The target is the HTH gntR-type domain of an uncharacterized HTH-type transcriptional regulator in the TAR-I ttuE-ttuC' intergenic region of Agrobacterium vitis.

Target sequence: AGRVSAAYHAIRNAIRTNVFPPGYQAAEIEIARQLGMSRTPVHEAMARLQEDGLVRILPKKGIIICAL

Starting antibody Fv, with heavy (HC) and light (LC) chains each numbered sequentially: VH: QVQLVQSGAEVKKPGASVKVSCKASGYTSPLFQDHWVRQAPGQGLEWMGRISVIINLTKYAPRLQDRVTMTRDTSTSTVYMELSSLRSEDTAVYYCAREESGRYDYWGQGTTVTVSS VL: DVVMTQSPLSLPVTLGQPASISCKSSQSLDFDDDYTLLNWFQQRPGQSPRRLIYEASNRASGVPDRFSGSGSGTDFTLKISRVEAEDVGVYYCMQELQGTGTFGQGTRLEIK

The two are predicted to dock like this:
């Protein structure tokens, strides 16, 4: 849905602009809360970011931002 | 630790605009967000809006969204709230607040805005 | 629009006795089944507000353990186990469903 795409681009831009630097661990629920979304679209966005090699999913926690 | 310092009191005429600043110092984690809250004399708190760290994402109270703008200047660590088309009922103390997950909570000292003819 | 209703609006309490404040929302404040988007704030006379409780039941940093929050869905309670003189002030609940906030009307706590 449009929510998954919005979450994906918001997180990707945070990575691109170094708001989320490499090695930072971002909590899934706080990302969802700040976006005003449930966790489901956020988690799907995180899965897409992992497929792109930008993050690694930490089960029951969130994501860690990958180094180059 | 984190300190928020707001700009000084303002006196405005109806129809004008006001822009209140809130300068942050100290360390916060990357996932914070800033809120603006106002309080008319003798009244309760009114949430006006917030600006999150994620990509200038703003949300405003529906009754204010046509008149309020919030911005962040990262180079000066300053958040701004601008309210346009002022009315006498906009007379209030305006607070900025920064929070991290709700667990850590920091408030500015408040800025009095008086709107009178 | 989410409406937040507090009761009582005025709460005189004897020092050392417990106090309880109710907050009801017009919609469920549960965020996924794991979180409830309900906060409690305190404003002492002449001071800026401060957060006491987030996610319905978690104390914010630095908040004494005599403050506790409970509830889910639409019904929430703030309790002070033993009221101290410094607890005088106005207490507000606040919802943040869908990224926007709404405060309750406030409950004025006074020592009688």

None of these binders has been made or assayed, so every structure and binding effect is a computed prediction.

## Mutant 1: LC L37M

LC Leu37, in CDR-L1, only grazes target Arg33. With methionine there, predicted binding is essentially unchanged, and the starting design remains the parent sequence. The flexible side chain rests against Arg33, but the closer contact appears to add little.

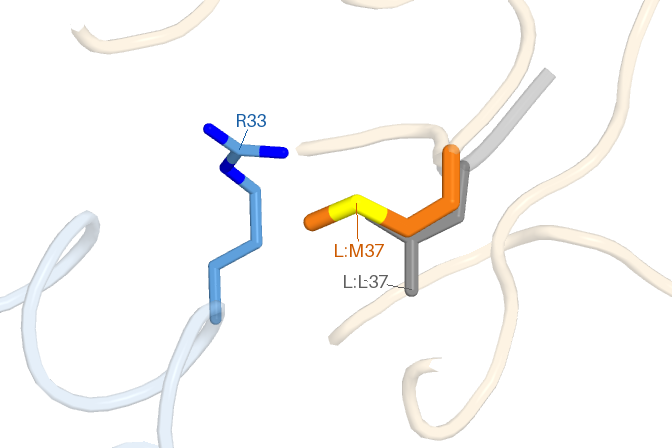
LC L37M beside target Arg33, with the old side chain gray, the new one orange and the target blue. Dashes in these pictures mark polar contacts in a single prediction; the text follows the consensus of the predictions, so the two can differ.

## Mutant 2: HC G102S

HC Gly102, in CDR-H3, makes marginal contact with target Arg33. Serine reduces predicted binding and is not kept. It hydrogen-bonds to target Glu30 and Arg33, but HC Gln33, Ile54 and Ile55 each lose a contact, suggesting that accommodating it disturbs the neighboring loops.

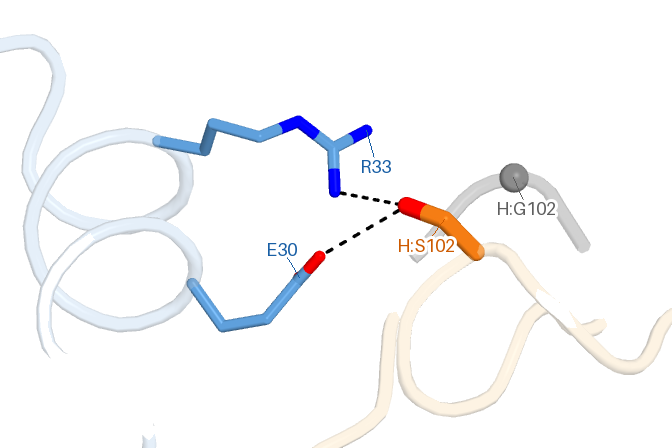
HC G102S with target Glu30 and Arg33.

## Mutant 3: HC I54L/I55L

In CDR-H2, HC Ile54 lies against target Ala10 and Phe20, and HC Ile55 against Ala10 and Asn13. The modelled interface improves with two leucines, and this mutant becomes the parent sequence. HC Leu54 retains Phe20, while HC Leu55 reaches target Ala10, Gln34 and Leu35. Branching farther from the backbone may suit this largely nonpolar patch, though neither swap can be credited alone.

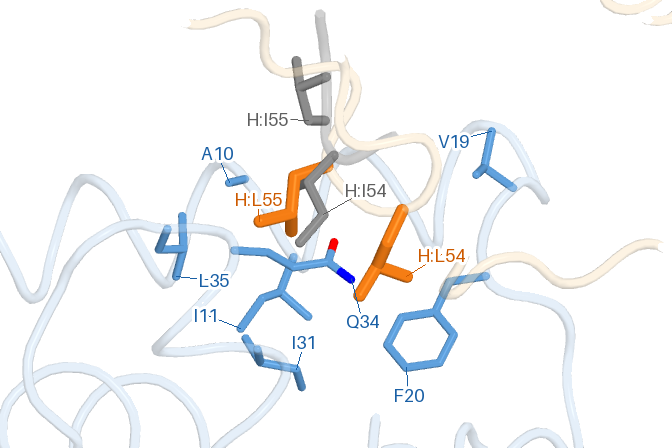
HC I54L/I55L with target residues including Ala10, Phe20, Gln34 and Leu35.

## Mutant 4: HC L54Y

HC Leu54 sits against target Phe20. Predicted affinity falls with tyrosine, so leucine stays. The ring touches target Phe20, Ile31 and Gln34, while HC Ser29 loses its hydrogen bond to target Tyr24. A bulky, polar-tipped residue may fit this hydrophobic patch less comfortably.

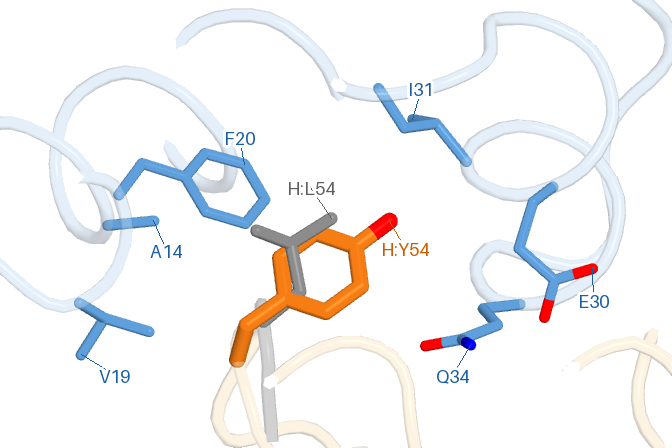
HC L54Y with target residues including Phe20, Ile31 and Gln34.

## Mutant 5: LC G99Y

LC Gly99, in CDR-L3, brushes target Gly36. Tyrosine is predicted to be severely damaging and is dropped. It hydrogen-bonds to the target backbone at Gln34, Leu35 and Gly36, but HC Arg50 and Ser52 both lose their hydrogen bonds to Gln34. The ring probably crowds a site that the HC already serves.

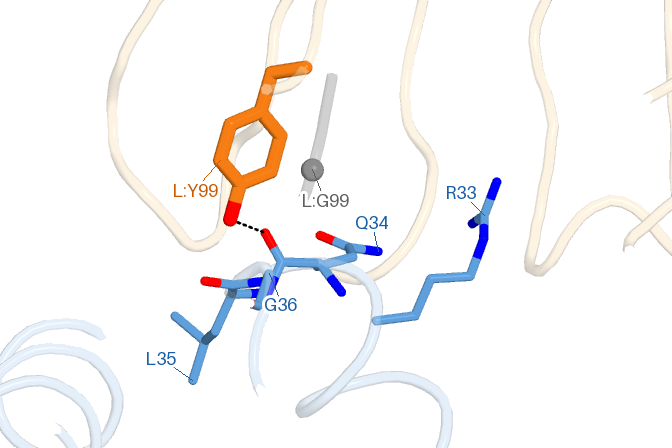
LC G99Y with target Arg33, Gln34, Leu35 and Gly36.

## Mutant 6: HC Q33A

HC Gln33, in CDR-H1, leans on target Gln34. Predicted binding is stronger with alanine, which joins the parent sequence. The methyl group hardly reaches Gln34, but HC Leu31 gains packing against target Phe20 and Glu30 and a backbone hydrogen bond to Tyr24. In this background, the smaller residue may let the loop settle more favorably.

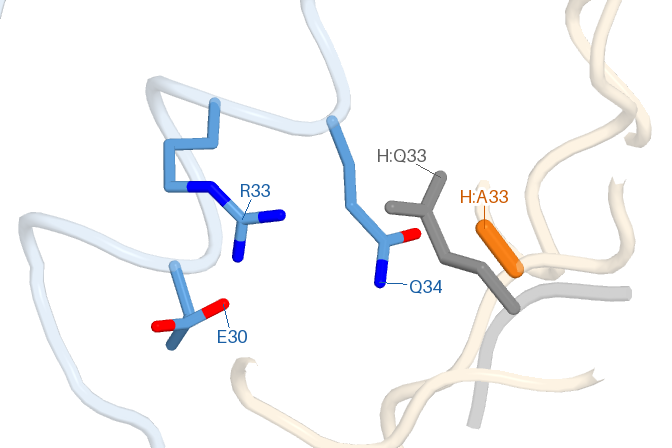
HC Q33A with target Glu30, Arg33 and Gln34.

## Mutant 7: HC A33E/L54F

HC Ala33 skims target Gln34, and HC Leu54 now contacts target Phe20, Ile31 and Leu35. With both swaps, the modelled interface deteriorates sharply, and neither is kept. The glutamate forms a salt bridge with target Arg33, and the phenylalanine spreads across the nonpolar patch. However, the binder shifts, bringing HC Arg50 near the like-charged Arg33. Crowding or repulsion could contribute, and the two swaps' effects cannot be separated.

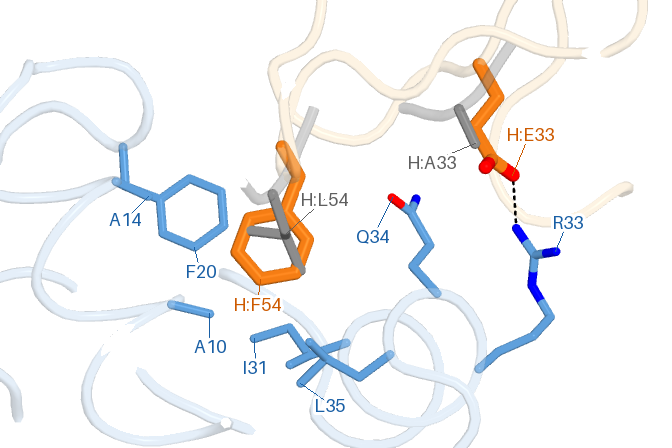
HC A33E/L54F with target residues including Phe20, Ile31, Arg33 and Gln34.

## Mutant 8: HC S101Y

HC Ser101, in CDR-H3, touches target Glu30. Tyrosine makes predicted binding much weaker, so serine remains. The ring contacts target Ile29 as well as Glu30, but CDR-H1 loses some packing and HC Ser52 loses its hydrogen bond to target Gln34. The added bulk may unseat those loops.

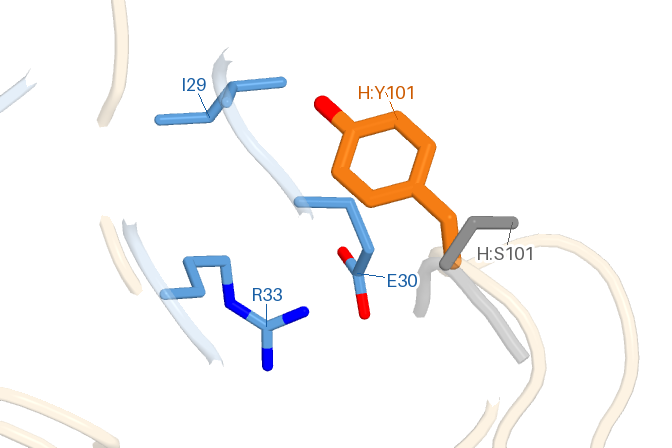
HC S101Y with target Ile29, Glu30 and Arg33.

## Mutant 9: HC P30T

HC Pro30, in CDR-H1, nestles against target Phe20, Pro21 and Tyr24. Predicted affinity falls steeply with threonine, and proline is retained. Threonine hydrogen-bonds to Tyr24 but gives up Phe20 and Pro21. Proline likely supplies both a nonpolar face for the aromatic rings and a constraint on loop shape.

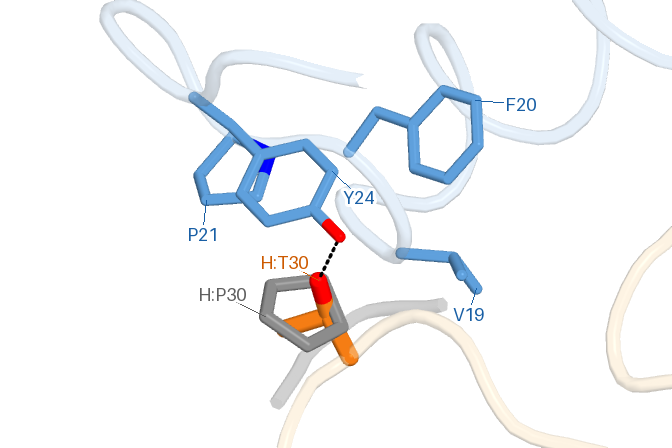
HC P30T with target Val19, Phe20, Pro21 and Tyr24.

## Mutant 10: HC V53S

HC Val53, in CDR-H2, contacts target Val19. Serine is predicted to be slightly advantageous and enters the parent sequence. It has no persistent partner on the target, and some contacts elsewhere disappear, so the contacts do not explain the small gain.

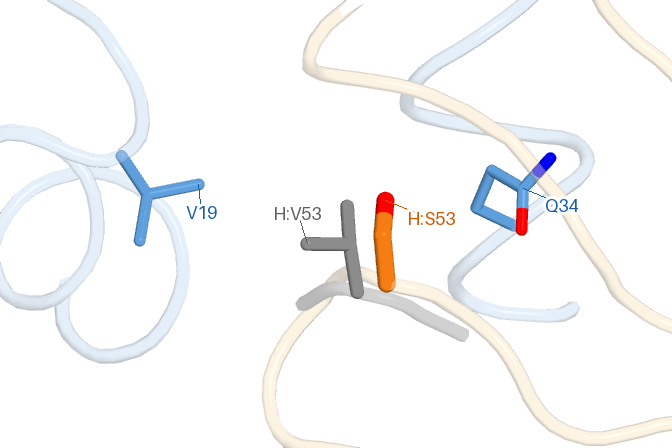
HC V53S with target Val19 and Gln34.

## Mutant 11: HC A33Q

This swap restores glutamine in place of HC Ala33, which scarcely meets target Gln34. Predicted binding is about the same, and alanine stays. Glutamine again lies against Gln34, while HC Leu31 and Arg50 lose contacts with that residue. Alanine's earlier advantage may therefore depend on its surroundings, which now include HC Ser53.

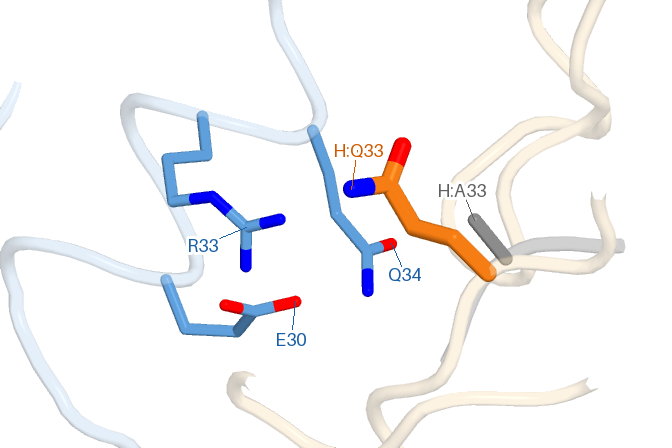
HC A33Q with target Glu30, Arg33 and Gln34.

## Mutant 12: HC P30A/A33Y

HC Pro30 rests on target Phe20 and Tyr24, and HC Ala33 lies at the edge of Gln34. Predicted binding is greatly reduced, and the pair is discarded. HC Ala30 keeps both aromatic partners, and HC Tyr33 hydrogen-bonds to the target backbone at Arg33 and Gln34, but HC Arg50 and Ser52 lose their bonds to Gln34. Lost rigidity, added bulk or both could be responsible.

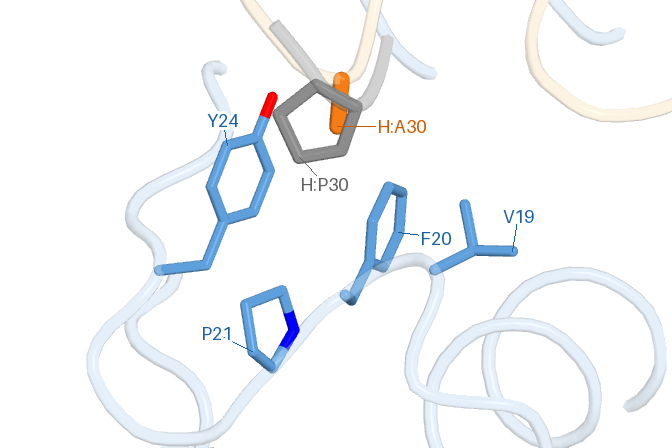
HC P30A with target Val19, Phe20, Pro21 and Tyr24.

## Mutant 13: LC L37M

In the current parent sequence, LC Leu37 sits against target Arg33. Methionine is again predicted to be tolerated without benefit, and is not adopted. It adds target Ile29, while HC Ser101 loses contact with target Glu30. Either of these similarly sized nonpolar residues seems adequate.

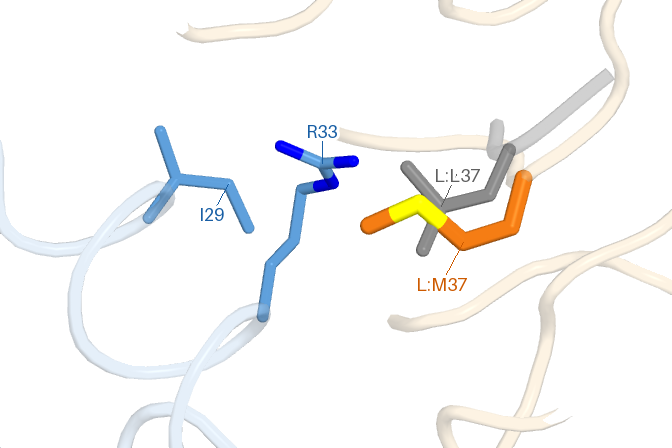
LC L37M with target Ile29 and Arg33.

## Mutant 14: LC E96D

LC Glu96, in CDR-L3, forms a salt bridge with target Arg33. Aspartate leaves predicted binding about unchanged, so the parent sequence stands. The shorter acid preserves the bridge, suggesting that charge matters more than reach here.

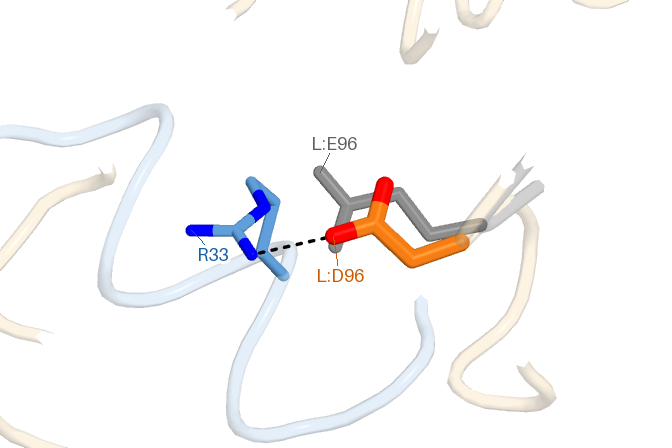
LC E96D with target Arg33.

## Mutant 15: LC D32W

LC Asp32, in CDR-L1, pairs with the positive charge of target Arg39. The modelled interface deteriorates with tryptophan, and aspartate is kept. The indole covers target Glu28, Ile29, Ala32, Ser38 and Arg39, but this broader packing apparently cannot replace the salt bridge.

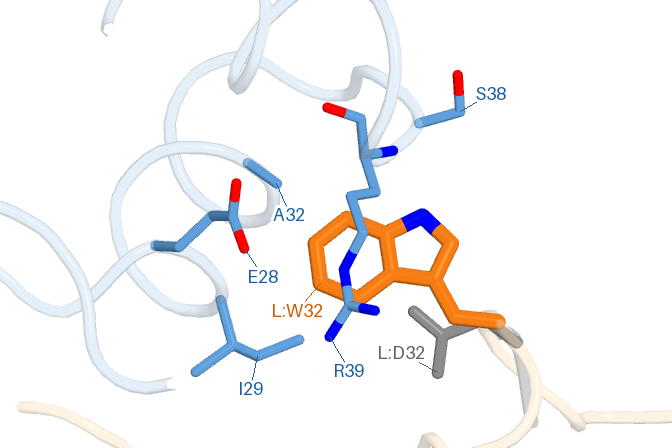
LC D32W with target Glu28, Ile29, Ala32, Ser38 and Arg39.

## Mutant 16: HC E99D/LC E96D

HC Glu99, in CDR-H3, and LC Glu96 both form salt bridges with target Arg33, and the former also lies near target Glu30. Predicted binding is weaker with both shortened, and the swaps are not kept. LC Asp96 holds its bridge, whereas HC Asp99 loses Arg33 and stays near the like-charged Glu30. Since LC E96D alone is neutral, the HC swap is the likelier cause.

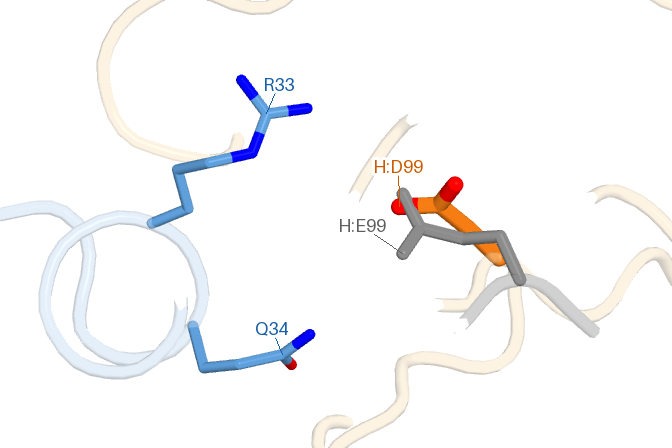
HC E99D with target Arg33 and Gln34.

## Final design

The best design overall is mutant 10, which carries HC Q33A/V53S/I54L/I55L and the original LC. Its predicted binding is much stronger than that of the starting design, and its interface is modelled with confidence.

Final sequence: VH: QVQLVQSGAEVKKPGASVKVSCKASGYTSPLFADHWVRQAPGQGLEWMGRISSLLNLTKYAPRLQDRVTMTRDTSTSTVYMELSSLRSEDTAVYYCAREESGRYDYWGQGTTVTVSS VL: DVVMTQSPLSLPVTLGQPASISCKSSQSLDFDDDYTLLNWFQQRPGQSPRRLIYEASNRASGVPDRFSGSGSGTDFTLKISRVEAEDVGVYYCMQELQGTGTFGQGTRLEIK

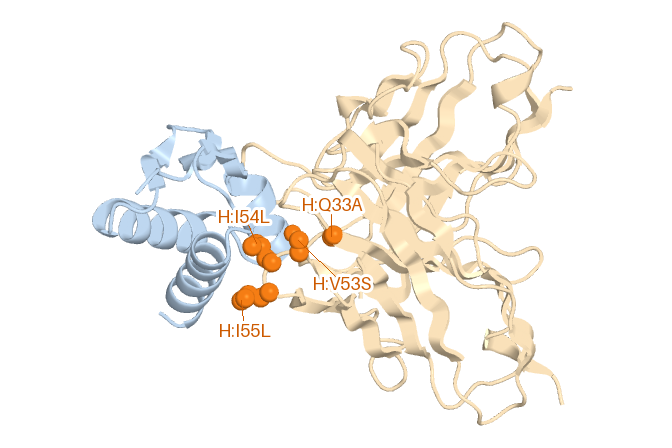
The whole final complex, with the target pale blue, the binder pale orange and side chains that differ from the start as orange spheres.

The predictions favor moderately sized nonpolar residues over the target's hydrophobic patch: HC Pro30 against Phe20 and Tyr24, and leucines at HC 31, 54 and 55 around Ala10, Phe20, Ile31 and Leu35. They also favor acids facing the target's arginines. LC Asp32 and Asp34 pair with Arg39, while Arg33 takes either acid at LC 96 but appears to need glutamate's reach at HC 99. In the final model, HC Arg50 and Ser52 hydrogen-bond to target Gln34, and LC Phe31 and Tyr35 cover target Ile29, although no mutant varies these binder positions.

Small residues are favored at HC 101, HC 102 and LC 99, serine is slightly preferred at HC 53, and HC 33 accepts alanine or, in the final background, glutamine. The predictions argue against replacing HC Pro30, trading a salt bridge for packing, or adding aromatic bulk around target Glu30 and Gln34, even when the new side chain makes more contacts of its own.